Side-chain edits to a minibinder against a Tectomicrobia protein

The binder covers a surface of β-strands and adjoining loops on a twin-arginine translocation signal domain-containing protein from unclassified Candidatus Tectomicrobia. The strands offer small and hydrophobic side chains, and the loops carry several arginines. All structures and binding effects described here are computed, and none is measured.

Target sequence, possibly a single domain: MSTEERLSRLERENRLLKRGFMGLAVAAAAAVLMGQAAPPRPPQPAAPAYAQLLRVKRLEIIGDNGVPVVILGQQRSYGHIAVTNPAGRALVSLGTTRSGKGFISTYDGRDIRLAAIGATREGAGAIVVYNAQGKNQVRIAENPQKKEGTITLFNAQGGVRAQWPQPQPVKPPAR

Starting binder, 78 residues: MKTIKLKFEHKGSPVEAIVIVEDKGGVADLTIDIKYKGKTYTRDIRVYPEFDPSDWSYVLPNESDELLDLIDSVLDQI

Folding the sequences together gives this model.
């Protein structure tokens, strides 16, 4: 290696060191400026805290696969809550029907409804338990003509198997 | 199986939709294809009858509010 090659190498190394020092000085100045403009609080964990109020349009609990498993949100400006499985299918739903009535429903995870709480056409409350095919099995609801509570059992074809109070037969005409 | 073709306006913009309805004996499975503002959306929806026979609900828990609002407007046409 010639003397000229050694000098050129040293000059290059000196320039790299000066640029490195200037880079460090610039980085240090930026860090000081960011520190002065940044929030004064340290990034470490603080004591437990709670929010007095949280106002959001949607809140999601994300499962380990990145899919939401609990959802609080809205549809047509009505609130809804869903609990879902890892495939994103509903298991529990609280929401609003098309006509604006509240419902609570449970599902088998394959879109078969298992149980529901809602309102009848007359605006009375009702509870239904469905069979494994999503057909009515048990209904607790008002008889709309008598304004009385009823319990109805259904057969596998969706027909009425039993009802309480028992339906009154039409009274025969007097003889 | 029934196919319904729809044209209407949603929030001042035209919607074209095709709805294929399959009656499943107590629920209905819908395939909905929607064209709106230059975008196409395809969704499969199970519609559940409510205790009022003229009322119904569906559950799409992972969809945006904007898409749900659009789907609701399509279902209101049928």
């Amino acid at each position: 290696m010639s003397t000229e090659e050694r000098l050129s190498r040293l000059e290059r190394e000196n320039r790299l060191l000066k640029r490195g020092f200037m880079g460090l000085a610039v980085a240090a100045a930026a860090a000081v400026l960011m520190g002065q403009a940044a929030p004064p609080r340290p990034p470490q964990p603080a004591a437990p805290a709670y929010a007095q109020l949280l106002r959001v349009k949607r809140l999601e609990i994300i499962g380990d696969n990145g899919v939401p498993v609990v959802i609080l949100g809205q549809q047509r400006s009505y609130g809804h809550i869903a609990v879902t499985n890892p495939a994103g299918r509903a298991l529990v739903s609280l929401g609003t029907t098309r006509s604006g009535k509240g419902f609570i429903s449970t599902y088998d995870g394959r879109d078969i409804r298992l149980a529901a709480i809602g309102a009848t056409r007359e605006g009375a409350g009702a509870i239904v338990v469905y069979n494994a095919q999503g057909k009515n099995q048990v209904r607790i609801a008002e008889n709309p003509q008598k304004k009385e509570g009823t319990i109805t059992l259904f057969n596998a074809q969706g027909g009425v198997r039993a009802q309480w109070p028992q339906p009154q037969p039409v009274k025969p005409p007097a003889r | 199986m029934k196919t319904i073709k729809l044209k209407f306006e949603h929030k001042g913009s035209p919607v074209e939709a095709i709805v294929i309805v399959e009656d499943k004996g107590g629920v209905a499975d819908l395939t909905i294809d929607i064209k709106y503002k230059g975008k196409t959306y395809t969704r499969d929806i199970r519609v559940y009858p409510e205790f009022d026979p003229s009322d119904w609900s569906y559950v799409l828990p992972n969809e945006s509010d904007e898409l749900l609002d659009l789907i609701d407007s399509v279902l209101d046409q049928i």

Every edit is made in the binder, and the contact partners named belong to the target. Each design is built on and compared with the reference, the best design so far, which is initially the starting binder.

Design 1. With Tyr48Asp/Glu63Gln/Asp72Lys, the binder is predicted to grip the target far more loosely than the reference does. No reliable pose emerges. Loop residue Tyr48 originally lies against target Arg113 and hydrogen-bonds to the Asp111 backbone, while Glu63 has no steady partner. In the second helix, lysine replaces the salt-bridge partner of target Arg76, plausibly turning attraction into repulsion.

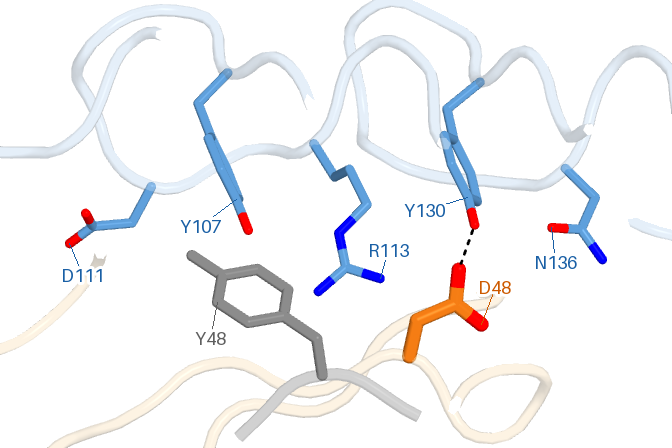
Tyr48Asp near target Asp111 and Arg113, with the old side chain gray, the new one orange and target residues blue. Dashes in these pictures mark polar contacts in a single prediction; the text goes by what most predictions agree on, which may be fewer bonds.

Design 2. The binder is changed by Arg46Tyr/Pro61Thr, and the predicted result is impaired binding. Strand residue Arg46 only grazes target Asp111 and Ile112, while loop residue Pro61 rests on Thr84. Losing proline may loosen the loop, but the placement is too uncertain to show new contacts.

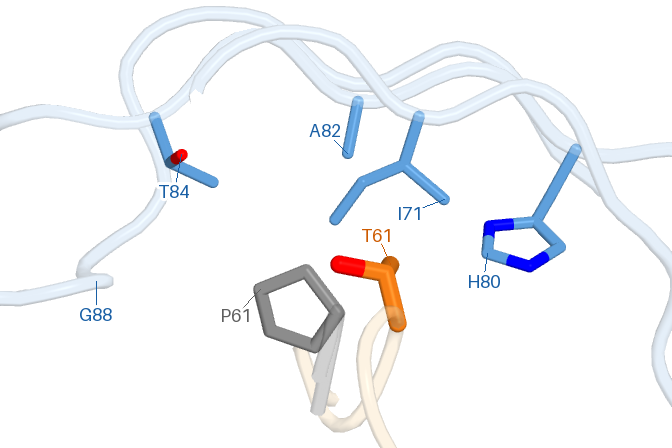
Pro61Thr laid onto the earlier pose, near target Ile71, Ala82 and Thr84.

Design 3. By the model's reckoning, Phe51Pro/Asp52Ser is a weaker binder than the reference. Its pose is unresolved. Loop residue Phe51 covers target Ala116, Gly118, Ala126 and Val128, whereas Asp52 is peripheral. Such small target residues leave room for a broad ring, which proline probably cannot replace.

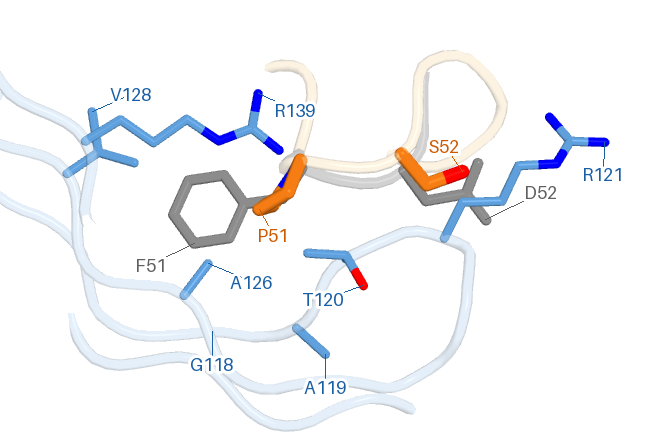
Phe51Pro/Asp52Ser near target Gly118, Arg121, Ala126 and Val128.

Design 4. Relative to the reference, Tyr48Glu/Pro61Phe weakens the predicted association. No dependable pose is found. Glutamate could pair with target Arg113, but it lacks the tyrosine ring and brings negative charge near Asp111. Phenylalanine may also be too bulky for proline's place against Thr84.

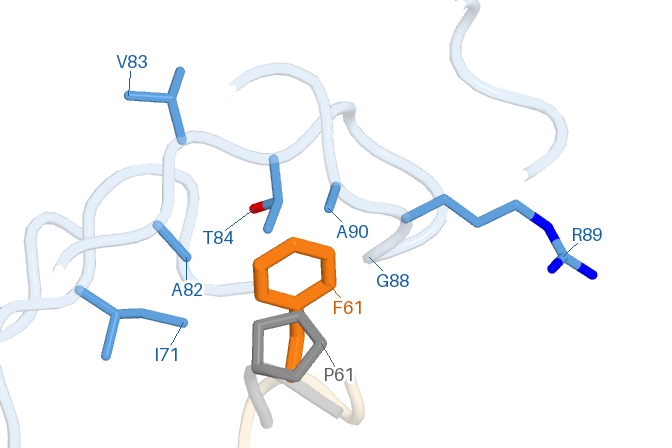
Pro61Phe laid onto the earlier pose, near target Ile71, Ala82 and Thr84.

Design 5. The prediction for Phe51Gly/Asp52Ser/Trp56Ser is a setback. The binder cannot be placed with confidence. Glycine leaves no side chain to cover the patch around target Val128, a likely cost. Asp52 and the first-helix residue Trp56, which brushes Arg98, have little contact to lose.

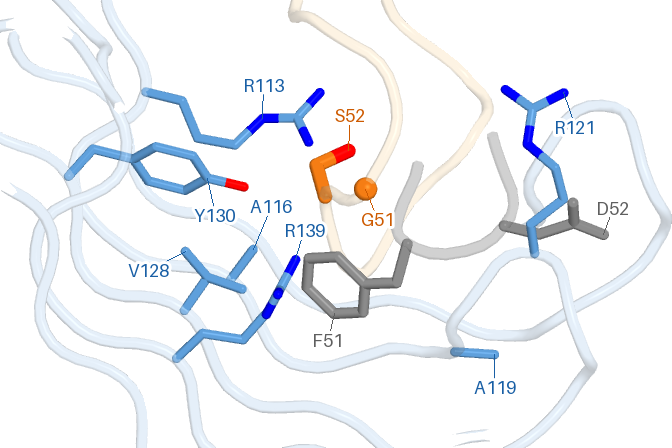
Phe51Gly/Asp52Ser near target Ala116, Arg121 and Val128.

Design 6. Once Tyr48Trp/Asp76Gln is made, the binder is expected to hold the target more loosely than the reference does. Its placement is uncertain. Tryptophan stays aromatic but lacks the hydroxyl that may bond to the target Asp111 backbone. In the second helix, neutral glutamine cannot keep the salt bridge between binder Asp76 and target Arg98.

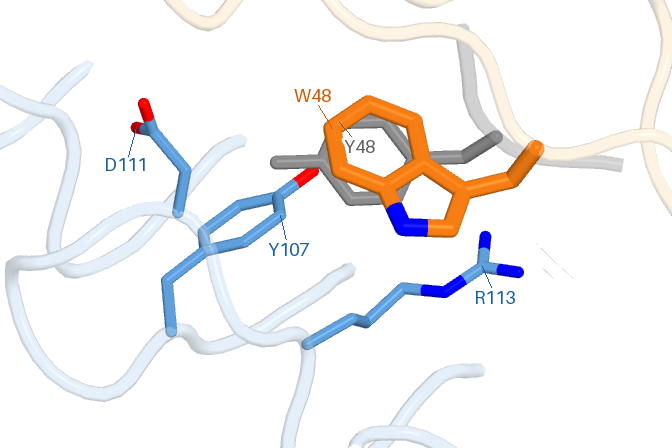
Tyr48Trp laid onto the earlier pose, near target Tyr107, Asp111 and Arg113.

Design 7. The binder receives Phe51Gly/Asn62Gln/Leu68Met, and a large impairment of binding is predicted. No trustworthy pose results. The ring at position 51 is again removed, along with the second-helix leucine that meets target Gln75. Loop residue Asn62 has only marginal contacts. The ring is a plausible cause, though its effect is not isolated.

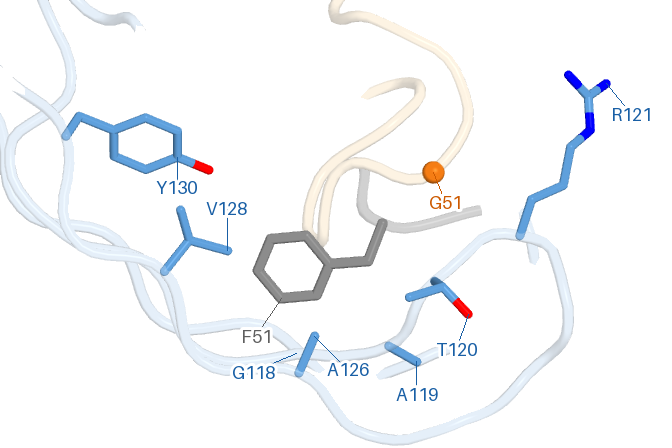
Phe51Gly near target Gly118, Ala126 and Val128.

Design 8. In the model, Gly26Trp/Val59Glu is a poorer binder than the reference. Its pose remains undefined. Loop residue Gly26 has no steady partner, but Val59 in the first helix sits against target Tyr107. A carboxylate probably suits that aromatic surface less well than valine does.

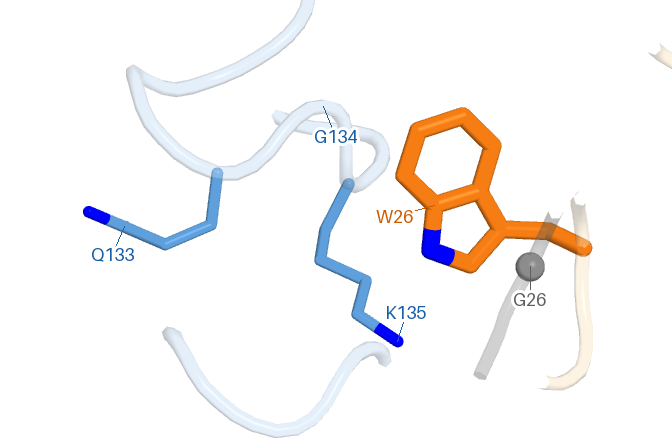
Gly26Trp laid onto the earlier pose, near target Gln133, Gly134 and Lys135.

Design 9. Compared with the reference, Phe51Pro/Pro61Leu/Glu63Arg weakens the modelled association. No clear arrangement emerges. The edits disturb both the aromatic cover over target Val128 and the proline contact with Thr84. They also add positive charge to a binder facing an arginine-rich surface, and any of these changes could contribute.

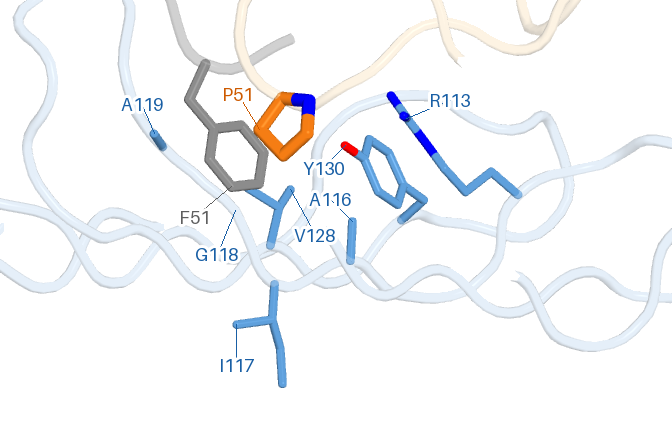
Phe51Pro near target Ala116, Gly118 and Val128.

Design 10. For Arg46Glu/Asp52Tyr/Pro61Ile, the computed outcome is a large setback. The binder has no credible placement. Of the original residues, only Pro61 makes a firm contact, with target Thr84, so the contacts do not explain the size of the loss. Every replacement of this proline has fared badly, though always alongside other edits.

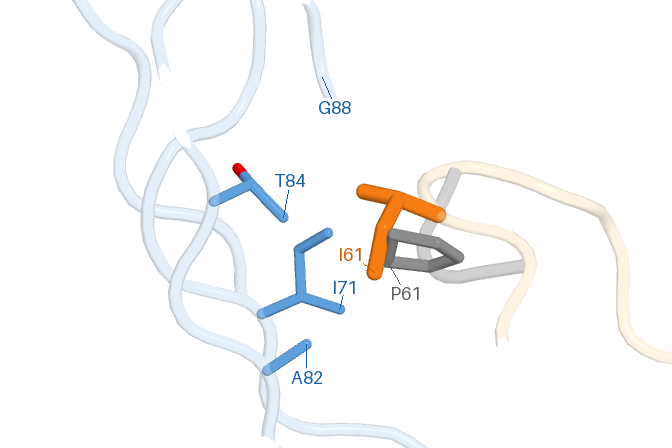
Pro61Ile laid onto the earlier pose, near target Ile71, Ala82 and Thr84.

Design 11. With Gly26Asn/Tyr48Lys/Asp55Leu, the predicted grip is much looser than that of the reference. The pose is again unreliable. Lysine puts positive charge where tyrosine meets target Arg113, and leucine replaces a first-helix carboxylate beside Thr97. Both edits probably make the binder less complementary to this basic surface.

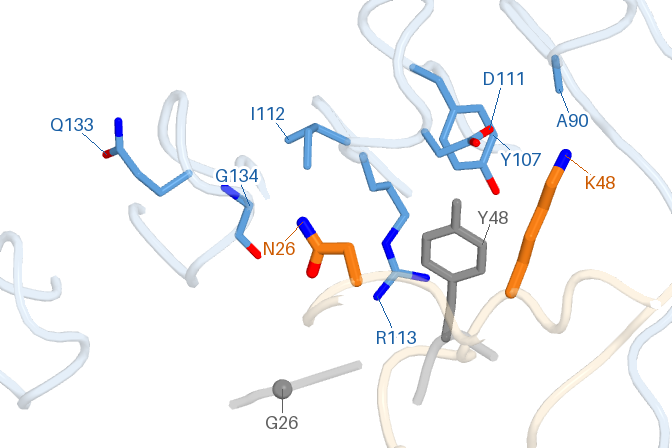
Tyr48Lys/Gly26Asn near target Asp111, Arg113 and Gly134.

Design 12. The binder is changed by Val27Phe/Trp56Tyr, and the predicted result is enhanced binding. Loop residue Val27 has no steady partner, whereas phenylalanine reaches target Ile112. Trp56 only brushes Arg98, but tyrosine lies against it and forms hydrogen bonds with it, including between their backbones. Either edit may supply the gain. Both are carried forward in the new reference.

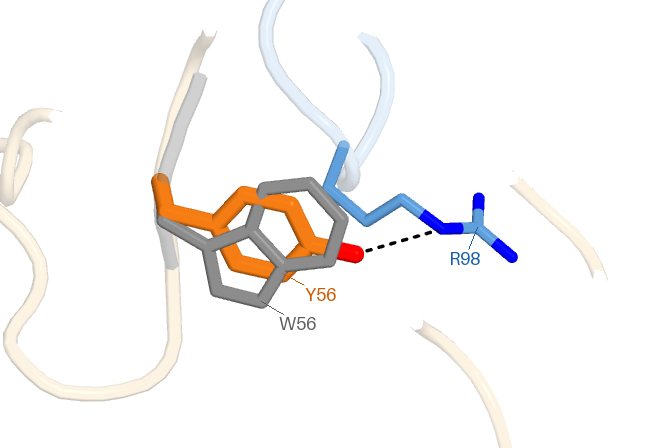
Trp56Tyr beside target Arg98.

Design 13. By the model's reckoning, Lys24Met/Asp52Asn is a much weaker binder than the reference. It has no well-defined pose. In the current reference, loop residue Lys24 only skims target Lys135, but Asp52 forms a salt bridge with Arg121. Asparagine keeps the shape without the charge, which suggests that this pairing matters here.

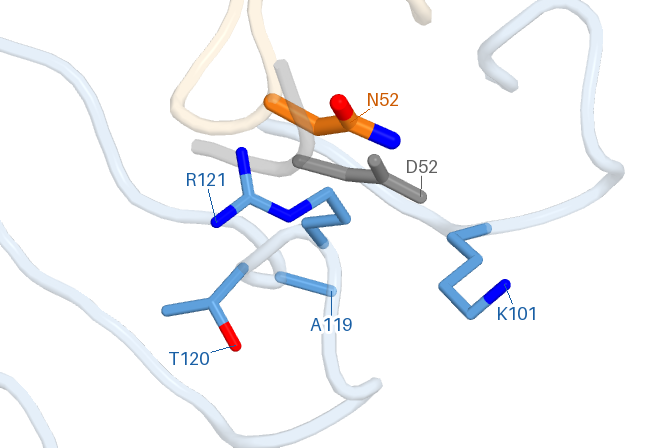
Asp52Asn near target Lys101, Thr120 and Arg121.

Design 14. Relative to the reference, Phe8Tyr/Gly26Asp/Glu50Asp greatly strengthens the predicted association. Gly26 hardly meets the target, whereas Asp26 lies along Lys135 and Asn136 and hydrogen-bonds to the Asn136 backbone. Loop residue Glu50 touches Thr97 and pairs with Arg113; the shorter Asp50 instead touches Val128 and pairs with Arg139. Strand position 8 has no steady partner before or after.

The pose also shifts. Binder Phe27 moves from Ile112 to Gly134, Tyr48 gains Tyr130, Phe51 gains Phe103, and Arg46 releases Asp111. The aspartates plausibly favor this seating among basic residues, but no edit is tested alone. All three are carried forward in the new reference.

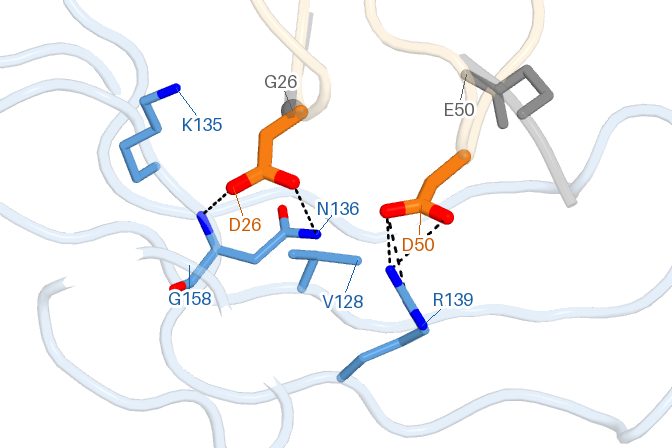
Glu50Asp/Gly26Asp near target Val128, Lys135, Asn136 and Arg139, with the old binder laid onto the new pose.

Design 15. The prediction for Lys24Gly/Leu68Asn is a large setback. The backbone hydrogen bond from binder position 24 to target Lys135 disappears, perhaps because glycine makes the loop more flexible. Asn68 still touches Gln75, but offers less nonpolar surface than leucine. Elsewhere, binder Ser54 and Tyr56 lose their bonds to target Arg76, and Asp50 leaves Val128. New contacts at Thr84 and Gly88 apparently do not compensate.

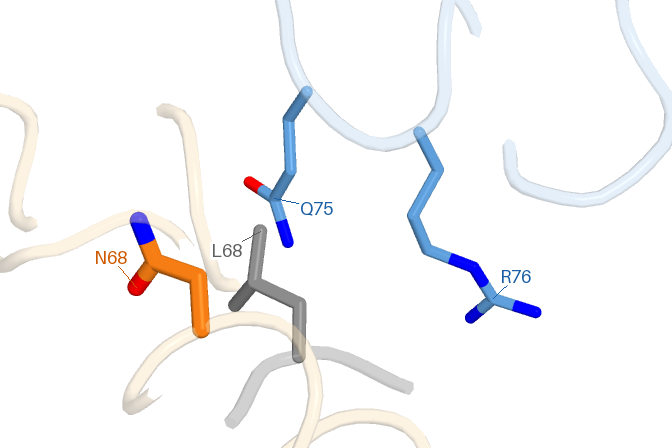
Leu68Asn beside target Gln75 and Arg76.

Design 16. Once Asp26Asn/Phe27Val/Val59Gln is made, the binder is expected to grip more loosely than the reference does. Asn26 stays against target Lys135 but bonds to the Gln133 and Gly134 backbones instead of Asn136, and Val27 loses the contact with Gly134. Gln59 keeps valine's contact with Tyr107 and adds hydrogen bonds to it and Ser93. However, the pose shifts, pulling Asp50 from Val128 and Arg139 and Tyr48 from Tyr130. These losses may outweigh the new bonds.

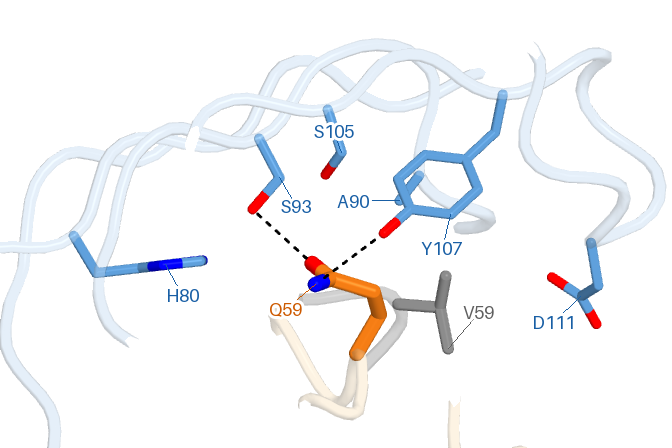
Val59Gln near target Ala90, Ser93 and Tyr107.

Design 17. The binder receives Pro49Glu/Phe51Met/Tyr58Trp, and a large impairment of binding is predicted. In the loop, Glu49 forms a salt bridge with target Arg121, which proline only grazes, but Met51 loses the ring's contacts with Phe103 and Ala116. In the first helix, Trp58 keeps tyrosine's bonds to Ser93 and Thr96 but trades close contact with Ser93 and Gly95 for Thr97 and Ser105. Binder Asp50 also leaves Val128 and Arg139. The altered side-chain shapes probably fit the strands less well.

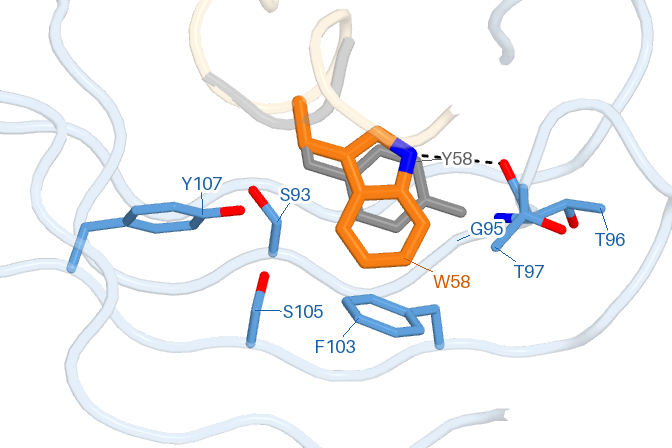
Tyr58Trp near target Ser93, Gly95, Thr96 and Phe103.

The best design overall is design 14, which differs from the start by Phe8Tyr/Gly26Asp/Val27Phe/Glu50Asp/Trp56Tyr. It is predicted to bind far better than the starting binder, and its interface is modelled with confidence.

Final binder: MKTIKLKYEHKGSPVEAIVIVEDKGDFADLTIDIKYKGKTYTRDIRVYPDFDPSDYSYVLPNESDELLDLIDSVLDQI

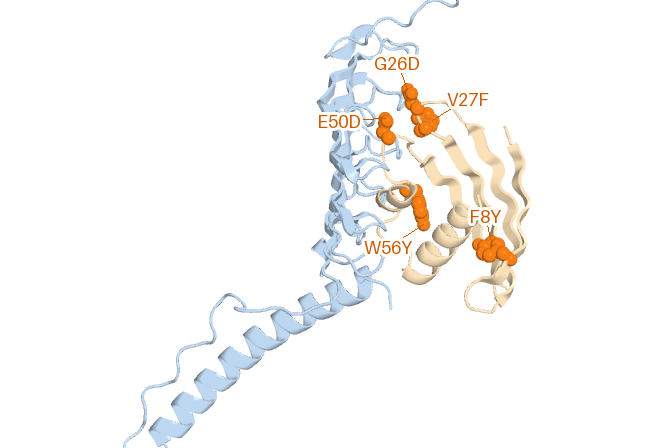
The whole final complex, with the target pale blue, the binder pale orange and side chains that differ from the start as orange spheres.

The predictions favor aromatic and compact nonpolar side chains over the target's strands. Binder Phe51 covers the patch from Phe103 to Val128, Tyr58 lies over Ser93 and Gly95, and Tyr48 meets Arg113 and Tyr130. Val59 rests on Tyr107, and Pro61 on Ile71 and Ala82.

Around this center, they favor carboxylates facing basic residues: binder Asp50 with Arg139, Asp55 with Arg113, Asp72 with Arg76 and Arg98, Asp76 with Arg98, and Asp26 beside Lys135. Binder Ser54, Tyr56 and Ser57 supply hydrogen bonds around target Gln75, Arg76 and Arg98. Leu68 adds nonpolar contact with Gln75, and Lys24 and Phe27 meet the loop at Gly134 and Lys135.

The predictions disfavor replacing binder Tyr48, Phe51 or Pro61, removing carboxylates that pair with arginines, and adding polar contacts at the expense of the overall fit. Because every design combines edits, these preferences for single positions remain inferences.